# Fitting a minibinder to a bacterial four-helix bundle

A surface built from helices poses a chemical problem when nonpolar side chains sit among charged and polar ones. A binder has to cover the greasy patches without stranding a charge away from water or a suitable partner. Our target, a bacterial four-helix bundle protein, presents such a surface.

Target sequence: MEKLVKTHKDLRIWKSAINMVEEIYKLTYQIPKHEVYELTSQIGRIAVLIPSNIAEGAARNSKKEFLQFLYVALGSLAELETQLIIAHRLHYISSFPDEIIEDVRKPLVGLIKALKRKENE

Starting minibinder: NKKKKKKKKRAAILAALELGQAILTKIIELGVKGDDLTFDELKKKAKKKLKKKSKKIKEISKLLGGLLTEEEIIEKIVDSAMDKYKKIKKEVD

Predicted structure:
Amino acid sequence: MEKLVKTHKDLRIWKSAINMVEEIYKLTYQIPKHEVYELTSQIGRIAVLIPSNIAEGAARNSKKEFLQFLYVALGSLAELETQLIIAHRLHYISSFPDEIIEDVRKPLVGLIKALKRKENE
Amino acid sequence: NKKKKKKKKRAAILAALELGQAILTKIIELGVKGDDLTFDELKKKAKKKLKKKSKKIKEISKLLGGLLTEEEIIEKIVDSAMDKYKKIKKEVD
């Protein structure tokens, strides 16, 4: 008997967001130690919000609430990009992690679009 | 002194980024709930909400040595958040 597929753990986007968090944490090892309670802390905090919001949305019984949390996750991703751009411009990290970010952004946008289409139906 | 001034400017930027994330979340909440608000109406509501964070806005102004007024700080934070929201909405619409 197959398990119900409605948990956040069954979502590819949640798994991708977790993988992104792992890679972002590795990337922050390059950031100078004097930033540990500053930029590094902020980057880590915003990165974790992305899978957290996906998971919280998936736990809701409302498509409208799920959409709300997914939009917040996409907003958090935009904030993460901003902080990583700052880290890159300060030469704290050697390259901007485009692929890691896009591996989350594209499926997240796709899921939002799909849910909006079903809401209209 | 230069080093102390740079440290305060960085602290102001980090505090502004934190407020920016919070206000973007609020803008998204208002926009997604289907209130049919225009971008101008969303911006106005976001400014009103951010003004309630007067302690943090005053802290940023102080860290910047008064270079920007509290109103200018609010405007910059809200404008940045609105730009991100507009891009998100365009991407998902």

Every structure and binding outcome here comes from computational prediction, and none from an experimental measurement.

The binder meets the target mainly through its helices 1 and 4. All mutations are in the binder, and each mutant is made from and compared with the reference, the best design up to that point.

## The two ends of helix 1

With R10I and I28V, predicted affinity is essentially unchanged. Binder Arg10 forms a salt bridge with target Glu35, whereas Ile10 only grazes the target's Val36 and Tyr92. Binder Val28, one carbon smaller than isoleucine, keeps the contacts with target Tyr71 and Val72. The starting design remains the reference.

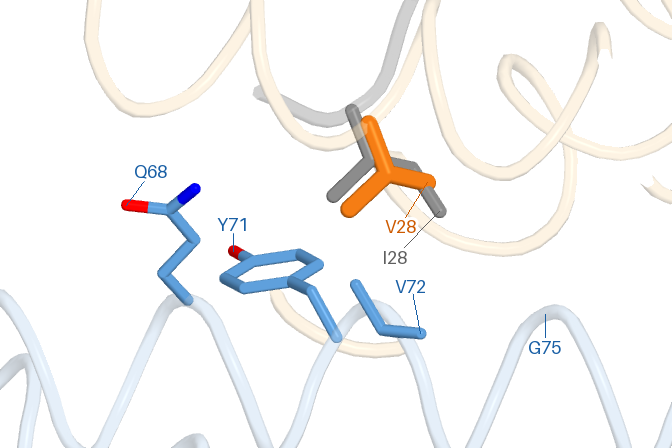
I28V near target Gln68, Tyr71, Val72 and Gly75, with the old side chain in gray, the new one in orange and target residues in blue. Throughout, dashed lines are the polar contacts of just the one model drawn; some don't hold up in repeat predictions, and the text doesn't count them.

The mutant carrying L14E and E91Y ranks far lower and has no reliable placement on the target. In the reference, Leu14 lies against target Glu38, Leu39 and Gln42, while Glu91, in helix 4, touches target Val109. An acid beside the target's Glu38 could be repelled, though the bulky tyrosine may also contribute.

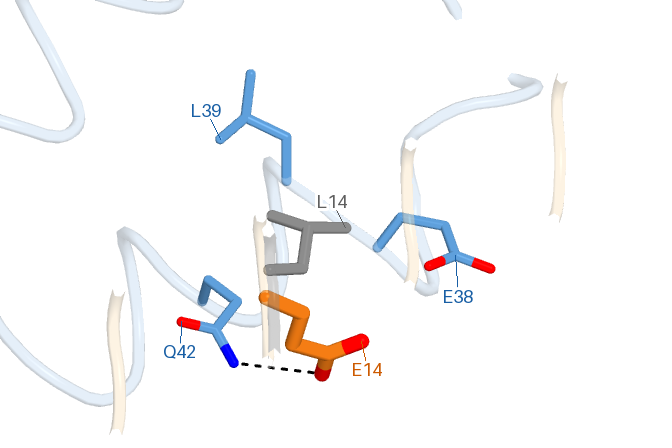
L14E with target Glu38, Leu39 and Gln42.

Pairing I28V with V32Q lowers predicted affinity. Binder Val28 again holds its contacts, but Gln32 touches only target Tyr71, where valine also reached Gln68. Swapping a compact nonpolar group for a flexible amide is the likelier cause.

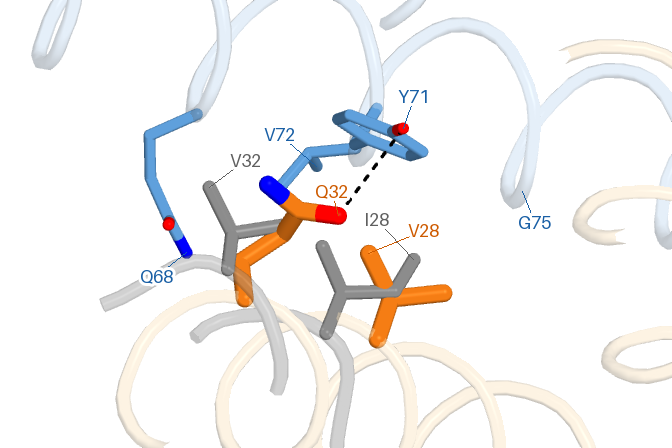
I28V and V32Q with target Gln68, Tyr71, Val72 and Gly75.

T25M with V32Y is computed to be unfavorable. Binder Met25 keeps threonine's contact with target Val72 and extends to Gly75. Binder Tyr32 stays against target Tyr71 but loses Gln68, so a large ring does not reproduce valine's fit.

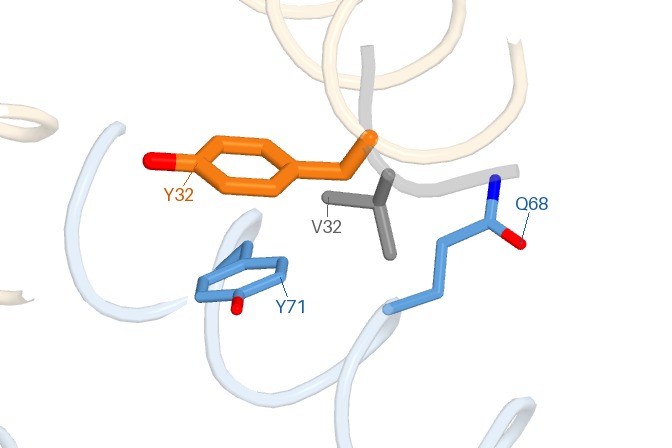
V32Y with target Gln68 and Tyr71.

## Helix 1 along the target's face

The combination of L14F and L17M ranks lower. Binder Phe14 still touches target Gln42 but loses Glu38, Leu39 and the backbone hydrogen bond to Gln42. At binder position 17, methionine meets target Gln83 in place of Ile86. Binder Arg10 gains a salt bridge to target Glu38, while helix 4 loses hydrogen bonds to target Thr82 and Lys116, suggesting that the larger side chains shift the whole binder.

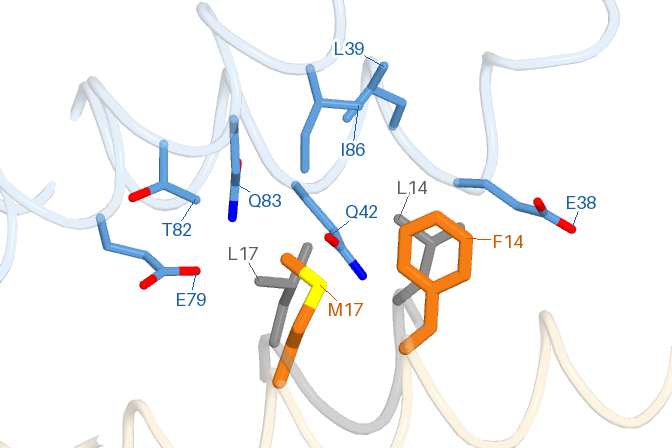
L14F and L17M with target Glu38, Leu39, Gln42, Gln83 and Ile86.

Predicted affinity is much lower for L17V with E18L, and the binding mode becomes uncertain. The reference's Leu17 reaches target Ile86, which a shorter valine may be unable to do. Its Glu18 only brushes target Gln42, and leucine would put a greasy group beside that polar residue.

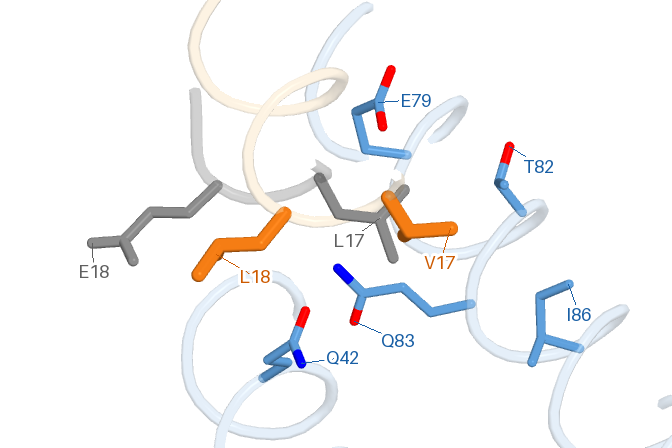
L17V and E18L with target Gln42, Gln83 and Ile86.

R10E together with V32A also falls below the reference. Binder Glu10 exchanges the salt bridge to target Glu35 for a hydrogen bond to target Tyr92, and binder Glu91 gains a backbone hydrogen bond to target Lys113. Binder Ala32 loses target Tyr71 and scarcely reaches Gln68. The new polar bonds apparently do not make up for what is lost.

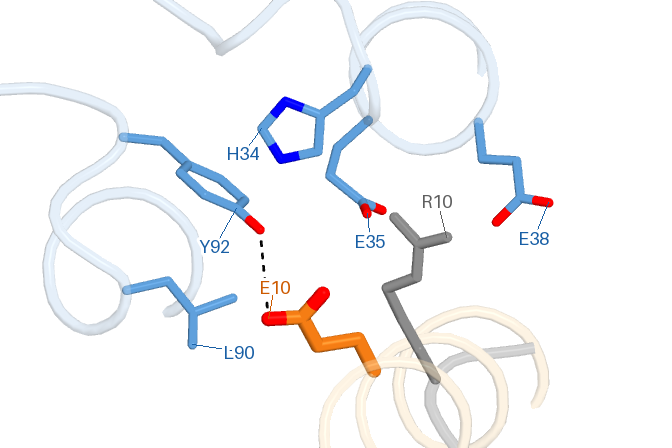
R10E with target Glu35, Glu38 and Tyr92.

L14K plus L24Y is computed to be strongly unfavorable, leaving no dependable model of the complex. Lysine brings a charge to where binder Leu14 covered target Leu39. Binder Leu24 rests against target Gly75 and Glu79, and since glycine lets a neighbor approach the backbone closely, tyrosine may not fit there.

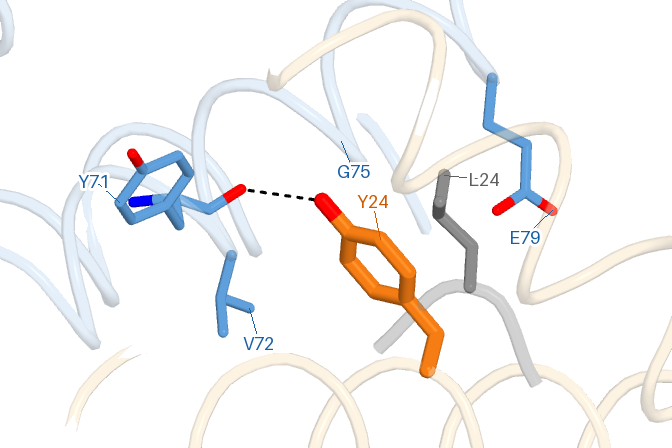
L24Y with target Tyr71, Val72, Gly75 and Glu79.

L14I with Q21A raises predicted affinity, and this mutant becomes the reference. Binder Ile14 keeps target Glu38 and the backbone hydrogen bond to Gln42, though it no longer lies against Leu39 or Gln42. Binder Ala21 keeps glutamine's contact with target Glu79 and gives up Ile46. These lost contacts do not explain the gain. Alanine favors helices and may let the proteins sit closer, but neither mutation is tested alone.

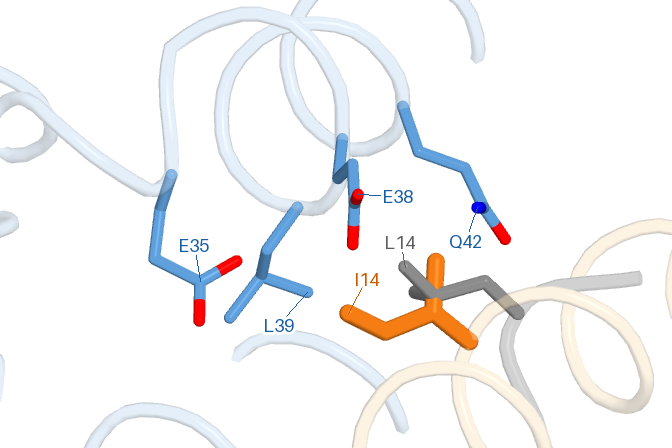
L14I with target Glu35, Glu38, Leu39 and Gln42.

## The polar rim beside helix 1

E18D and I28V leave the ranking about level. Binder Glu18 only skims target Gln42 and Arg45, while the shorter Asp18 settles against Gln42 and forms a salt bridge with Arg45. Binder Val28 retains target Tyr71 and Val72, and Arg10 picks up target Leu90. Despite the added contacts, the reference stands.

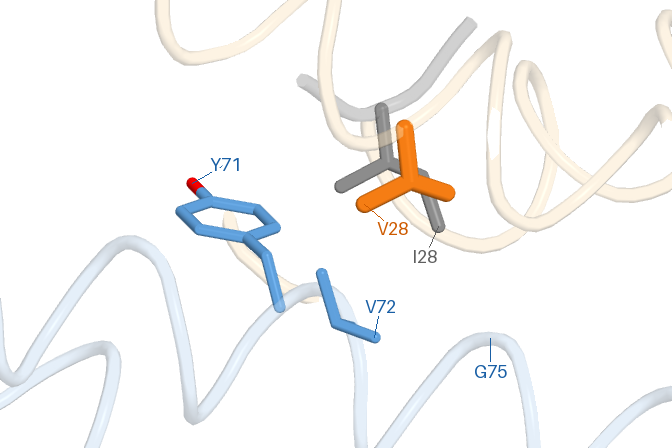
I28V with target Tyr71, Val72 and Gly75.

For R10I combined with E18D, predicted affinity is higher, and both mutations are carried into the new reference. Binder Asp18 again pairs with target Arg45. Binder Ile10 gives up the bridge to target Glu35 and lightly touches the target's Val36 and Tyr92. Each mutation previously made no net difference alongside I28V, so either they help jointly or Val28 carries a cost that masks a benefit.

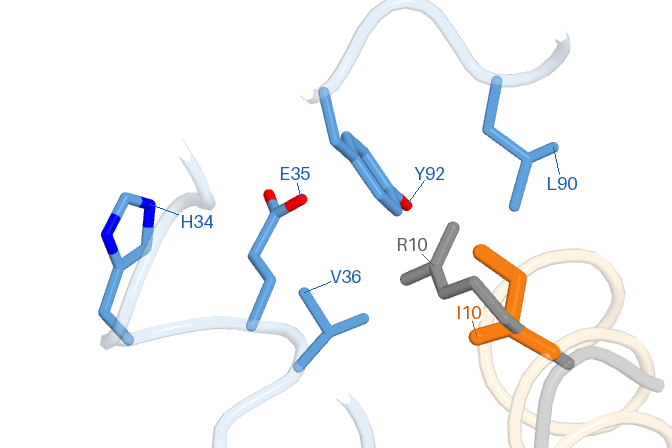
R10I with target Glu35, Val36, Leu90 and Tyr92.

## Helix 4 and its neighbors in helix 1

S80F with K89M ranks far lower, with no trustworthy binding mode. Neither Ser80 nor Lys89 in binder helix 4 touches the target consistently, so direct contacts offer no explanation. The nonpolar replacements might disturb the binder's own fold.

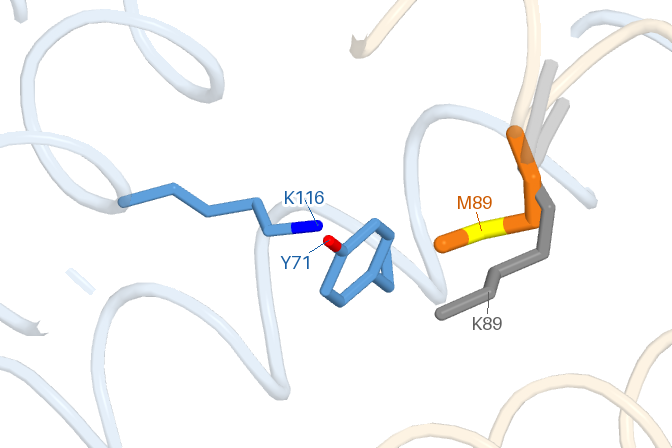
K89M with target Tyr71 and Lys116.

Predicted affinity drops sharply with L17A and D18V. Binder Leu17 rests against target Gln83 and Ile86, whereas alanine makes only glancing contact with these and Glu79. Binder Val18 touches target Gln42 but cannot form the salt bridge with Arg45. Nonpolar contact and charge pairing are lost together, and both probably matter.

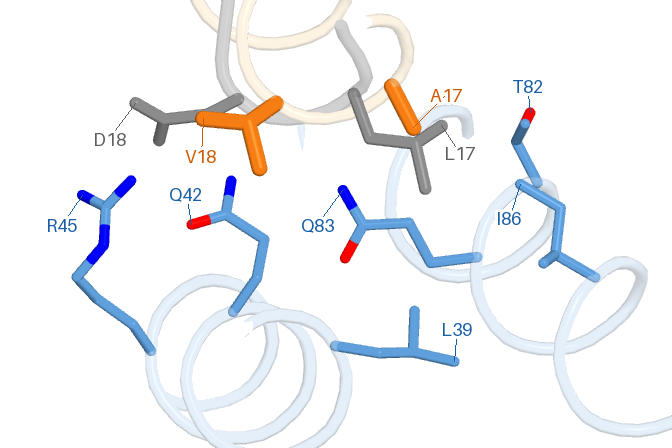
L17A and D18V with target Gln42, Arg45, Gln83 and Ile86.

The G20S and V92Q mutant is computed to be highly unfavorable, and its position on the target is uncertain. Binder Gly20 just meets target Glu79, where even serine might cause crowding. Binder Val92 sits against target Tyr71 and Ile112, a largely nonpolar patch that would seem to suit an amide poorly.

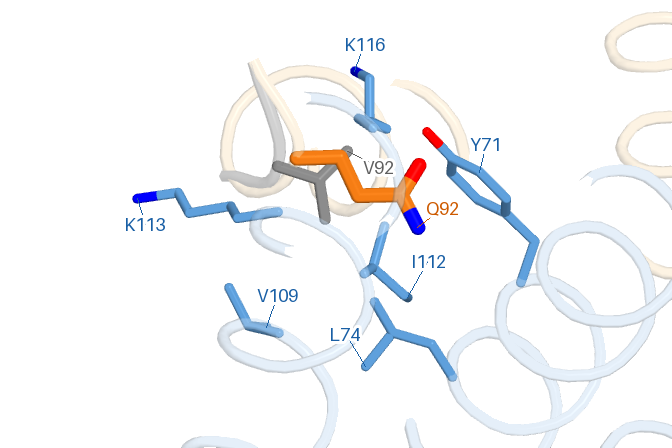
V92Q laid onto the earlier design's pose, with target Tyr71, Leu74, Val109 and Ile112.

Introducing L24K and V32I gives a far lower rank and no convincing complex. Lysine at binder position 24 could in principle pair with target Glu79, but it may have to bury its charge where leucine covered Gly75. Isoleucine at 32 looks like the milder change, though its extra carbon could crowd target Gln68 and Tyr71.

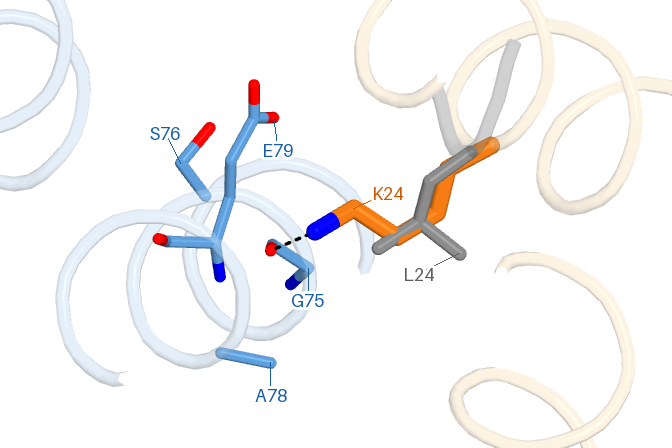
L24K with target Gly75, Ser76, Ala78 and Glu79.

With E29N and K84F, predicted affinity is far lower and the docking is unreliable. Binder Glu29 makes only slight contact with target Gln68. Binder Lys84 lies along target Ala78, Glu79 and Thr82, forming a salt bridge with Glu79 and a hydrogen bond with Thr82. Phenylalanine can supply neither bond, making it the more plausible cause.

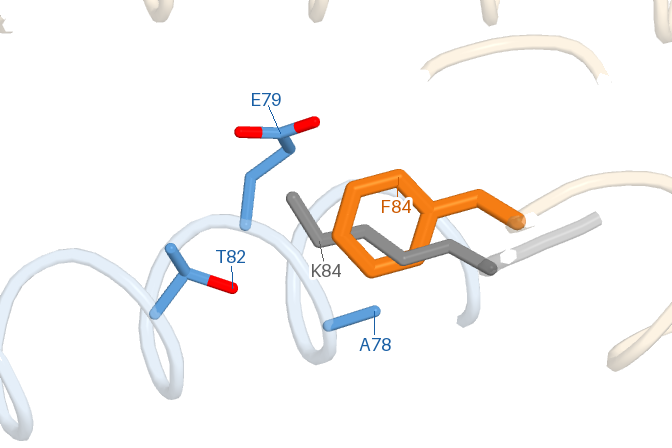
K84F with target Ala78, Glu79 and Thr82.

L17M with D93Q is computed to be about neutral, so the reference stays. Binder Met17 preserves leucine's contacts with target Gln83 and Ile86, and Ile14 adds target Val36. Binder Gln93 loses the salt bridge to target Lys116 and only brushes it and Lys113. This suggests that methionine is tolerated here and the terminal bridge is dispensable, unless their effects cancel.

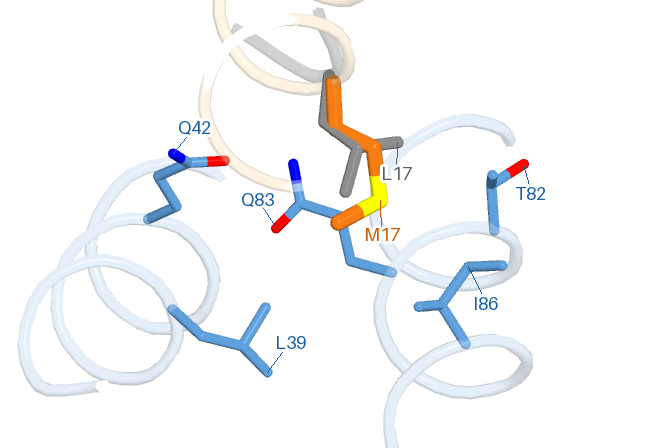
L17M with target Leu39, Gln42, Thr82, Gln83 and Ile86.

## The interface as a whole

The best design carries R10I, L14I, E18D and Q21A. It ranks far higher than the start, and its interface is predicted with confidence.

Final sequence: NKKKKKKKKIAAIIAALDLGAAILTKIIELGVKGDDLTFDELKKKAKKKLKKKSKKIKEISKLLGGLLTEEEIIEKIVDSAMDKYKKIKKEVD

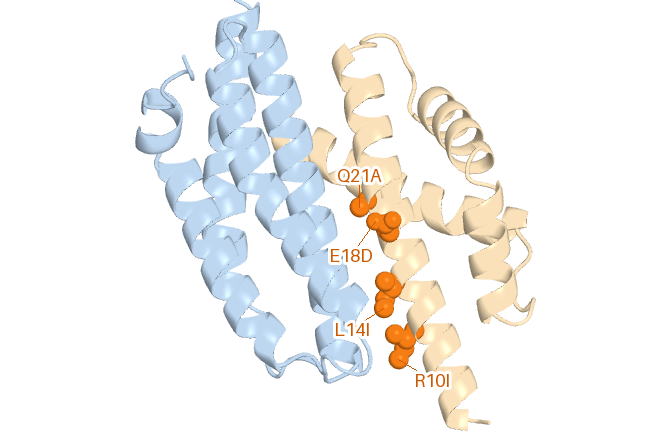
The final complex, with the target in pale blue, the binder in pale orange and side chains that differ from the start as orange spheres.

The predictions favor closely fitted aliphatic side chains along binder helix 1: isoleucine at 14 by target Glu38 and Leu39, leucine or methionine at 17 reaching Ile86, and leucine at 24 over Gly75. The target's Tyr71 is surrounded by binder Ile28, Val32, Ile88 and Val92. The favored design also has a small alanine at 21 and isoleucine at 10.

Charge appears most useful where it has a partner, with binder Lys84 at target Glu79 and Thr82, and binder Asp18 at target Arg45. The bridges to target Glu35 and Lys116 seem less important.

Because mutations come in pairs, the warnings are inferences. The predictions disfavor a charge or ring at binder positions 14 and 24, a shorter side chain at 17, a nonpolar one at 18 or 84, and glutamine at 92. They also favor keeping valine at 32, and caution against nonpolar replacements at 80 and 89, even though these make no steady contact with the target.